# Nanobody design against Pseudomonas Immunity protein 53

A glutamate on a strand of Immunity protein 53, from Pseudomonas, marks the site in question, offering a charge to pair with, oxygens to accept hydrogen bonds and a short carbon stem to pack against. The binder is a nanobody, numbered sequentially along its chain, as is the target. All structures and binding effects here are computed estimates that still await experimental confirmation.

Target sequence: MKHSMSAWRDDHYISLSEILLCIGKSLTDLQWYVKITEVAPEPGAEQLEALSPAAPLSIFQLLHLVTPGIQIIDGEITAKDESGKQRLLLRAVDSSSWDVETDLEHIVRALEDSYPELTHIE

Starting nanobody: EVQLVESGGGLVQPGGSLRLSCAASGFTFSHYFMSWVRQAPGKGLEWIGRIYGLGYARYNPSLESLVTISRDNSKNTLYLQMNSLRAEDTATYYCARGRGSRRGSVEGLDYWGQGTTVTVSS

The two are predicted to dock like this:
């Protein structure tokens, strides 16, 4: 399932931390892989840019790095289960939209409940 | 219609300071990266820096100590503060709207103003 939404609600930027908190506790058993191409030079940007895309994080480590919010210009955030199956991909595109790819319908529902503008694209 | 109008150029003595403005219209200003670019007489385009929607900026390393980019999203206005000006800072200065340029260059700048001329001379 592929969806997309604006990264902006009026003048409010919808950060990765906000999206992760919206999805909620179903993320605790996943391993997170972060590939940043560009992030705004906010506090925490250097740590995010230094991450190895091959080295997983727990959700708690990821939240620590991206809370309270950081503007990701281009990047991919991938969640895999213990078997290595990709369950969620979040892609920041030009800091203008979030692309969401997941086989987990409850993630789509959680996001749709908070972001009604979420649009199915494939 | 997207419009960018620079102002504040003029004649300034070496060692002086100048603040340029860029008035933006026709788009949601806060959602876009904005850049300053300059062109000295007979030279190519030189990227000065870029400011993200939430106000953090990246600079050309050779100019970082001389310039400060800021924006006021409530006034749809981009600013360039220049200090300790030298004769080699004589140029036409342009503001431009970004489309996700990540390399600190003029690539991906889709709309440009007409420019404002700064002359640094005794």
């Amino acid at each position: 399932m592929k969806h997309s939404m604006s990264a902006w609600r009026d003048d409010h930027y919808i950060s990765l931390s906000e999206i992760l908190l919206c999805i909620g506790k179903s993320l605790t058993d996943l391993q997170w892989y972060v590939k940043i191409t560009e992030v705004a030079p906010e506090p925490g940007a250097e740590q995010l840019e230094a991450l190895s895309p091959a080295a997983p994080l727990s959700i708690f480590q990821l939240l620590h790095l991206v809370t309270p919010g950081i503007q990701i210009i281009d990047g991919e955030i991938t969640a895999k289960d213990e078997s290595g199956k990709q369950r969620l991909l979040l892609r920041a595109v030009d800091s203008s939209s979030w692309d969401v790819e997941t086989d987990l319908e409850h993630i789509v529902r959680a996001l749709e409940d908070s972001y009604p503008e979420l649009t199915h694209i494939e | 219609e997207v419009q960018l109008v620079e102002s504040g150029g003029g004649l300034v003595q070496p060692g002086g300071s100048l603040r340029l403005s860029c008035a933006a219209s026709g788009f949601t200003f806060s959602h876009y990266f904005m850049s300053w670019v300059r062109q000295a007489p007979g030279k190519g385009l030189e990227w000065i820096g870029r400011i993200y929607g939430l106000g953090y900026a990246r600079y050309n390393p050779s100019l970082e100590s001389l310039v400060t980019i800021s924006r006021d999203n409530s006034k749809n206005t981009l600013y360039l503060q220049m200090n300790s000006l030298r004769a080699e800072d004589t140029a036409t200065y342009y503001c431009a709207r970004g489309r996700g340029s990540r390399r600190g260059s003029v690539e991906g700048l889709d709309y440009w103003g007409q420019g404002t001329t700064v002359t640094v001379s005794s």

That glutamate, target E38, starts out salt-bridged to binder R50 and hydrogen-bonded to binder Y52, both in CDR2. The same loop covers the target's proline-rich stretch from A40 to P43. CDR1 meets target W8, D10, D11 and I73, while CDR3 reaches target T37 and D94. Each round mutates the incumbent, meaning the best binder so far, and is judged against it.

Round 1. The F33→P + R99→A + S101→Y variant's predicted grip on the target is much looser than before. In the incumbent, F33 of CDR1 rests on target I73, while R99 and S101 of CDR3 only graze target D94 and E38. The variant has no reliable pose, so its contacts cannot explain the loss. The starting design remains the incumbent.

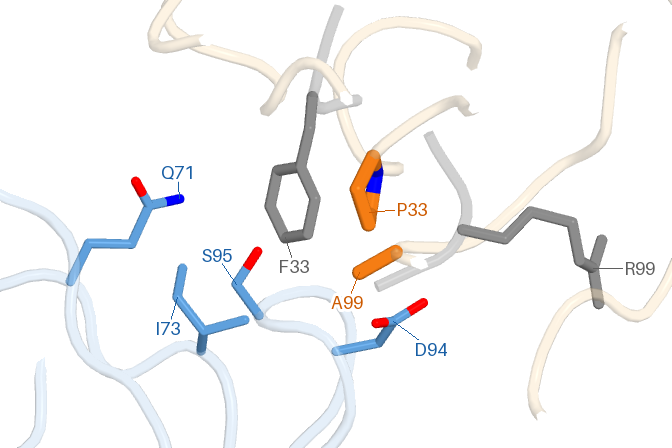
F33→P and R99→A near target I73 and D94, with old side chains in gray, new ones in orange and target residues in blue. In every panel, a dashed line is a polar contact in that particular model; the discussion ignores those that don't recur across predictions.

Round 2. Under F33→Y + G53→A + R102→E, computed affinity goes down. The mutations add a hydroxyl to the ring lying on target I73, add a methyl near target Q71, and reverse the charge of the residue against target T37. A glutamate may be unwelcome so near target E38, but the new placement is too uncertain to confirm this.

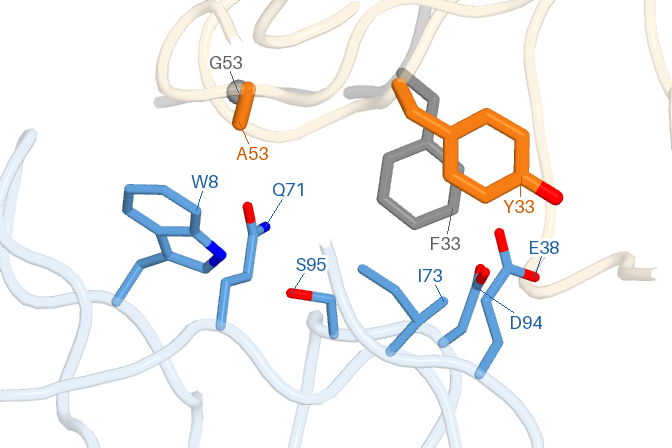
F33→Y and G53→A, with target residues including Q71 and I73.

Round 3. The model suggests that A57→M + G100→N + R102→K leaves affinity far lower than before. Binder A57 only brushes target P41, and lysine preserves the charge at 102. G100, however, hydrogen-bonds to target D94 through its backbone. Glycine permits turns that other residues resist, so CDR3 may be distorted, although no dependable structure shows it.

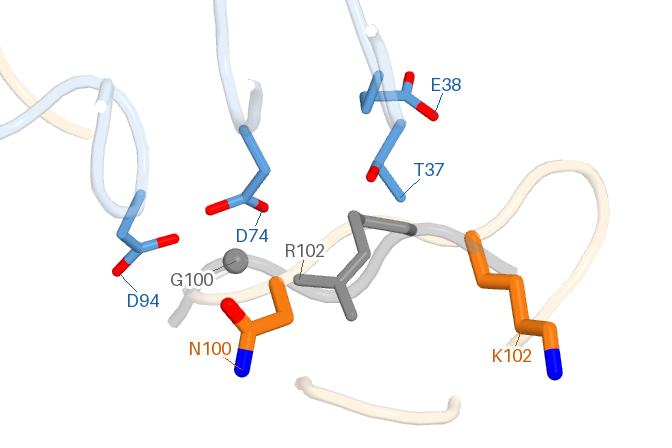
G100→N and R102→K beside target T37, E38, D74 and D94.

Round 4. With Y52→K + Y56→H + S101→R, the nanobody is predicted to bind much more weakly than the incumbent. Besides bonding to target E38, binder Y52 packs against it and against target A40, P41 and I73. Binder Y56 lies along target P41, E42 and P43. Tyrosine rings suit proline surfaces, so their removal is a plausible cause, though the new contacts are unresolved.

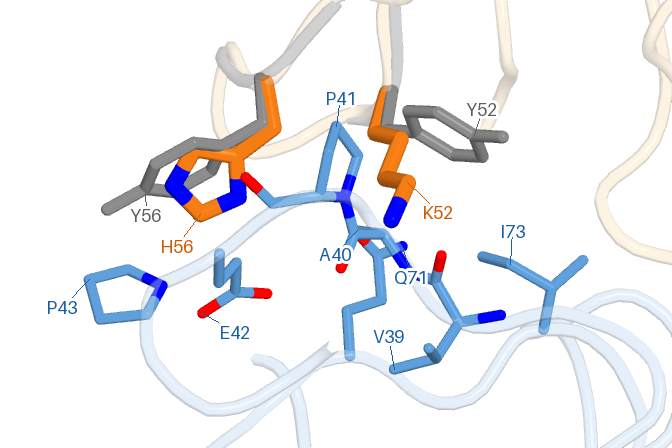
Y52→K and Y56→H laid onto the earlier design's pose, near target A40, P41, P43 and I73.

Round 5. After F33→P + R99→N + R102→S, the binder is predicted to bind more loosely. Smaller side chains replace those meeting target I73, D94 and T37, and no trustworthy pose emerges. CDR3 gives up positive charge beside an acidic surface, which could matter, but the individual effects cannot be separated.

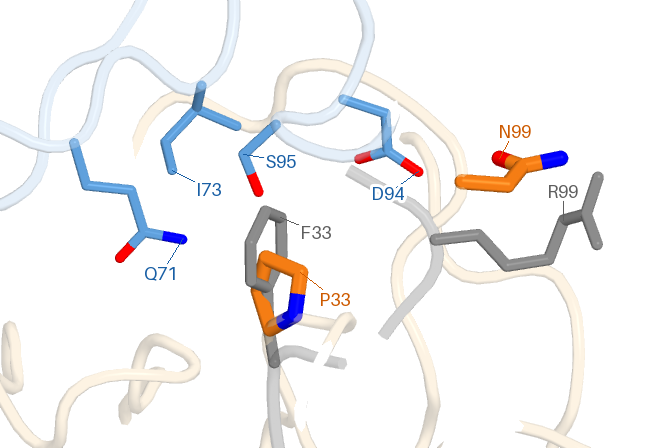
F33→P and R99→N with target Q71, I73, D94 and S95.

Round 6. The R99→A + G100→A + R102→S variant's modelled grip is far looser than the incumbent's. Every mutation falls in CDR3, where R99 and G100 face target D94 and R102 leans on target T37. Losing both charge and flexibility near that aspartate may be costly, but the variant cannot be placed with confidence.

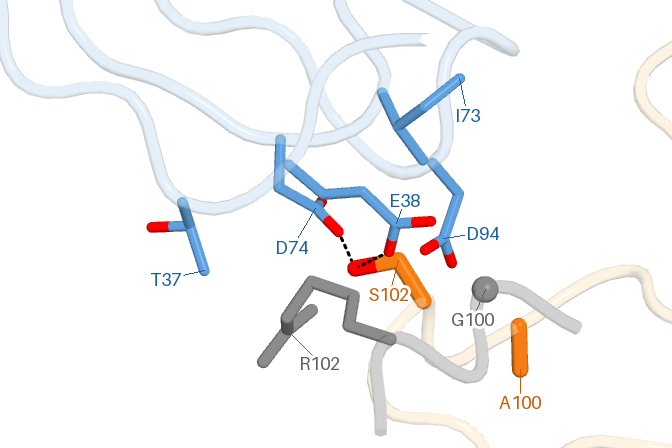
R102→S and G100→A near target T37, E38 and D94.

Round 7. Under S30→H + F33→P + R102→G, predicted affinity falls. Binder S30 in CDR1 hydrogen-bonds to target D11, and a bulkier histidine may not reproduce that geometry. The side chains resting on target I73 and T37 change too. Without a settled pose, the cause stays open.

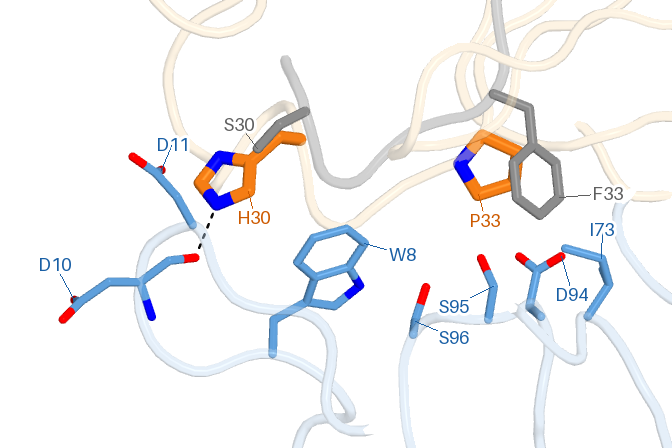
S30→H and F33→P, with target residues including W8, D11 and I73.

Round 8. The model suggests that Y56→L + R99→N + R102→K leaves affinity much reduced. Leucine is hydrophobic but lacks the flat face that binder Y56 presents to target P41 through P43, and asparagine removes a positive charge near target D94. Either could contribute, although the variant's own contacts are unknown.

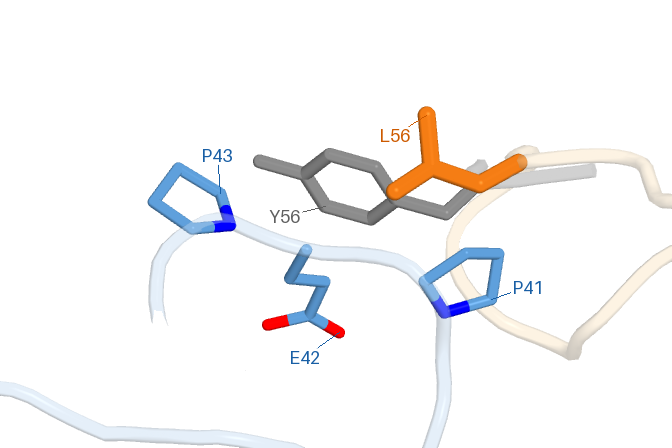
Y56→L beside target P41, E42 and P43.

Round 9. With L54→N + R99→S + R102→T, binding is expected to be far weaker than the incumbent's. Binder L54 in CDR2 sits against target W8, Y13 and Q71. It becomes polar, while the arginines near target D94 and T37 become short and neutral. No convincing complex is available to show which change matters.

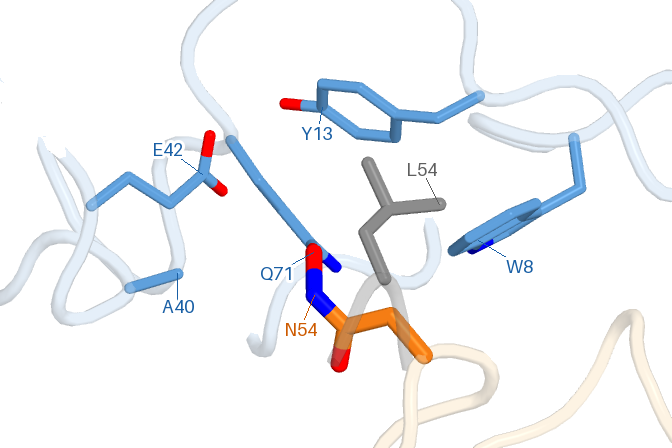
L54→N, with target residues including W8, Y13 and Q71.

Round 10. After F33→L + R99→Y + S101→T, the binder is predicted to hold the target more loosely. Leucine keeps a hydrophobic group at the position facing target I73, and threonine keeps a hydroxyl at the one near target E38. Replacing the arginine beside target D94 is the sharpest chemical change, but the pose is too doubtful to assign blame.

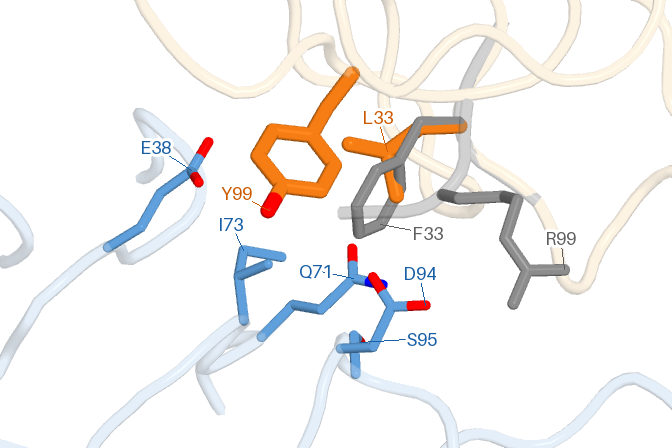
R99→Y and F33→L laid onto the earlier design's pose, near target E38, I73 and D94.

Round 11. The F33→A + R99→A + R102→S variant's computed grip is much looser than before. Large side chains facing target I73, D94 and T37 all shrink, and no clear binding arrangement results. As in the earlier rounds that replace binder R99, lost attraction to the acidic surface is one possible reason.

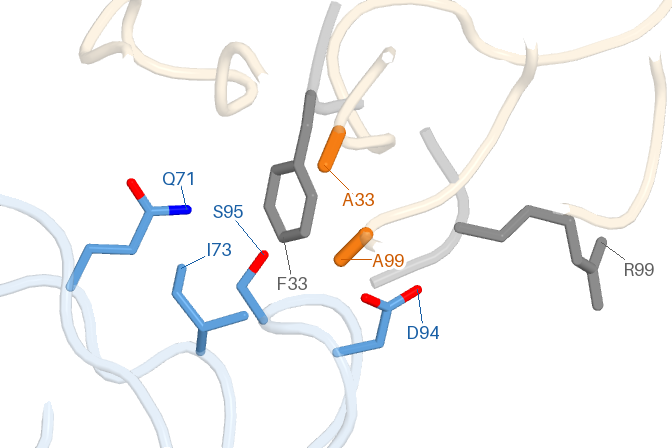
F33→A and R99→A with target Q71, I73, D94 and S95.

Round 12. Under S30→K + G53→H + R99→Y, modelled affinity drops steeply. The binder loses the hydroxyl bonded to target D11, gains a ring where glycine skims target Q71, and again loses the arginine near target D94. Crowding or misplaced charge may be responsible, but the new geometry is undetermined.

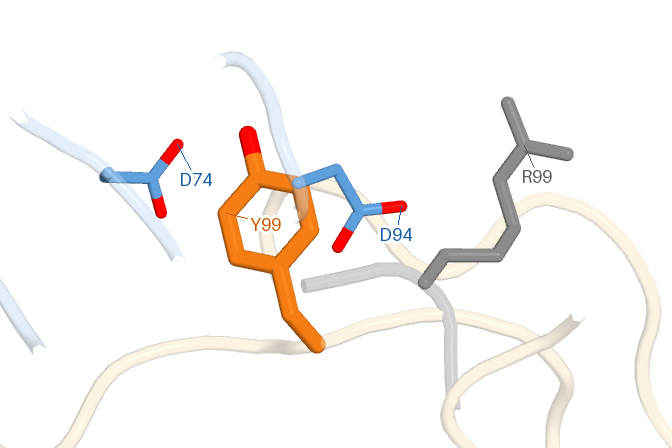
R99→Y beside target D74 and D94.

Round 13. The model suggests that Y52→L + L54→I + R102→N leaves affinity far lower. Leucine cannot make the hydrogen bond from binder Y52 to target E38, so this result, like round 4, is consistent with a need for the tyrosine. However, the residues against target W8 and T37 also change, and the variant lacks a credible pose. The starting design is still the incumbent.

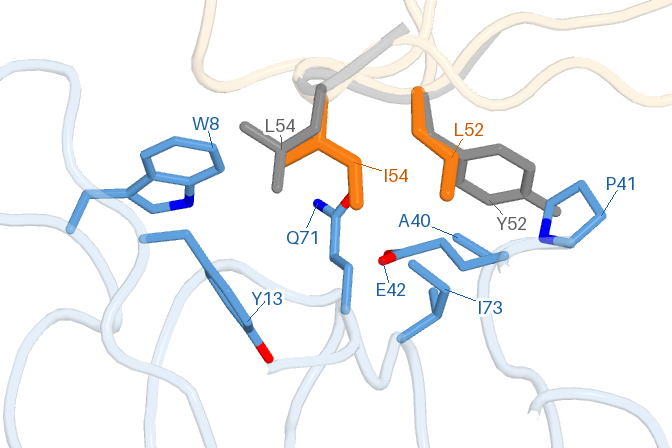
Y52→L and L54→I laid onto the earlier design's pose, near target W8, P41 and I73.

Round 14. With F33→P + M34→I + R102→S, the nanobody is predicted to bind far more strongly than the incumbent. Binder P33 keeps the packing against target I73, and S102 lies on target E38, whereas the arginine lay on T37. Position 34 makes no steady target contact in either form. Elsewhere, binder Y32 settles on target D94 and S96, and binder R99 forms a salt bridge with target D74. The hydrogen bonds from binder S30 to target D11 and from binder G100 to target D94 disappear. Round 5 shares P33 and S102, so the difference from that variant lies in keeping R99, adding I34, or both. The new salt bridge makes the arginine a reasonable candidate. All three mutations carry forward in the new incumbent.

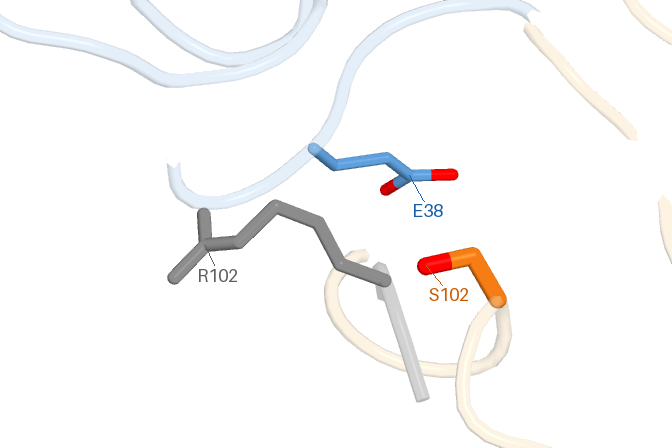
R102→S beside target E38, with the earlier binder laid onto the variant's pose.

Round 15. After Y32→R + L54→H + S102→N, the binder is expected to bind much more loosely. Binder R32 forms a salt bridge with target D94 in place of the tyrosine's packing on D94 and S96. Binder H54 loses the leucine's contact with target W8 and merely grazes E42, while N102 has no steady partner. Although binder R50 gains packing on target E38, the new contacts apparently do not repay what is lost. The round 14 design stays.

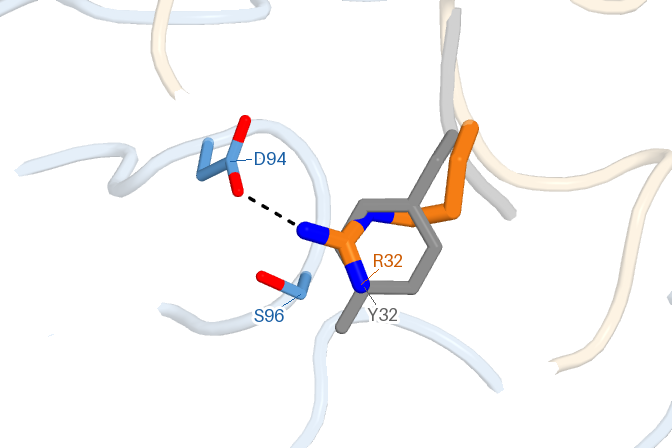
Y32→R beside target D94 and S96.

Round 16. The R50→L + L54→E + R103→L variant's predicted grip is far looser than the incumbent's. Leucine cannot keep binder R50's salt bridge to target E38, glutamate replaces the leucine on target W8, and R103 has only a glancing contact with target T37 to lose. Each mutation makes the binder more negative against an acidic site, a plausible cause that the uncertain pose cannot confirm.

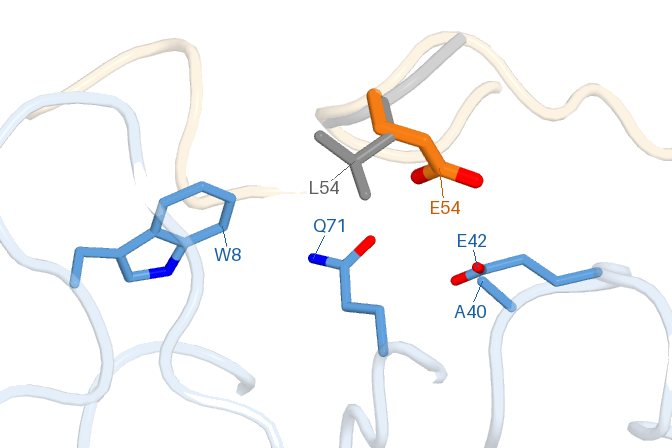
L54→E laid onto the earlier design's pose, near target W8, A40, E42 and Q71.

Round 17. Under L54→G + A57→T + D110→A, predicted affinity goes up. Binder G54 gives up the packing on target W8 and only skims Q71, while T57 brushes target P41 as alanine did. Position 110 in CDR3 has no steady target contact before or after. These contacts do not explain the gain, though a more flexible CDR2 or a less negative binder might. All three mutations are kept.

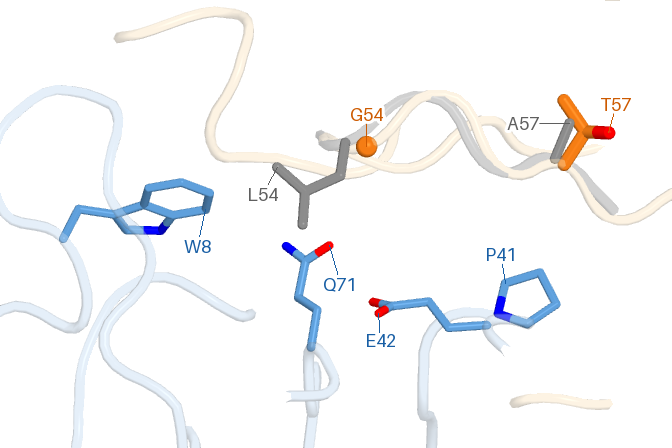
L54→G and A57→T with target W8, P41, E42 and Q71.

The best design overall is the round 17 variant, which carries F33→P + M34→I + L54→G + A57→T + R102→S + D110→A. It is predicted to bind far better than the starting nanobody, and its interface is modelled with confidence.

Final nanobody: EVQLVESGGGLVQPGGSLRLSCAASGFTFSHYPISWVRQAPGKGLEWIGRIYGGGYTRYNPSLESLVTISRDNSKNTLYLQMNSLRAEDTATYYCARGRGSSRGSVEGLAYWGQGTTVTVSS

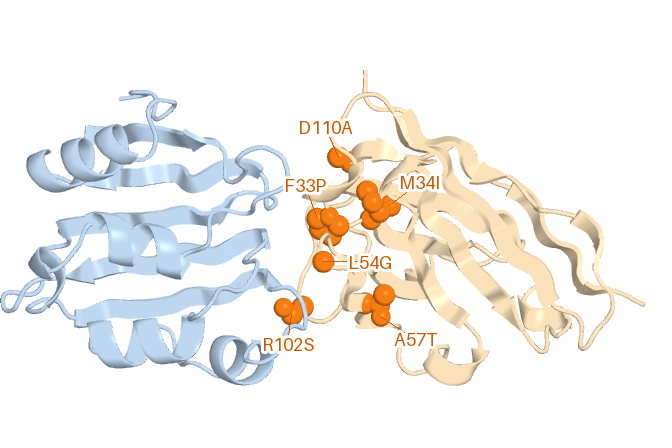
The whole final complex, with the target in pale blue, the binder in pale orange and side chains that differ from the start as orange spheres.

The predictions favor a binder that meets this target's acids with arginines and its prolines with tyrosines. In the final CDR2, R50 pairs with target E38, while R58 pairs with target E49 and bonds to the backbone of target V39. Binder Y52 bonds to target E38 and covers A40, P41 and I73, and binder Y56 lies along target P41 through P43. In CDR3, R97 pairs with target D94 and R99 with target D74. In CDR1, H31 rests on target W8 and bonds to D10 and S95, while Y32 covers target D94 and S96.

Between these large side chains, the favored residues are compact. Binder P33 sits on target I73, and the backbone of G100 bonds to target E38. Binder S102 hydrogen-bonds to target E49 and to the target backbone at T37 and V39. Context matters, since P33 and S102 also appear in losing variants and succeed only alongside I34 and R99. Binder position 54 can do without a side chain altogether.

The predictions disfavor combinations that remove binder R50 or R99, replace Y32, Y52 or Y56, enlarge G100 or add acidic residues facing the site. No mutation is tested alone, so each of these cautions is an inference from combined changes. Together they favor keeping the arginines and aromatic rings that carry the interface, and adjusting the residues around them.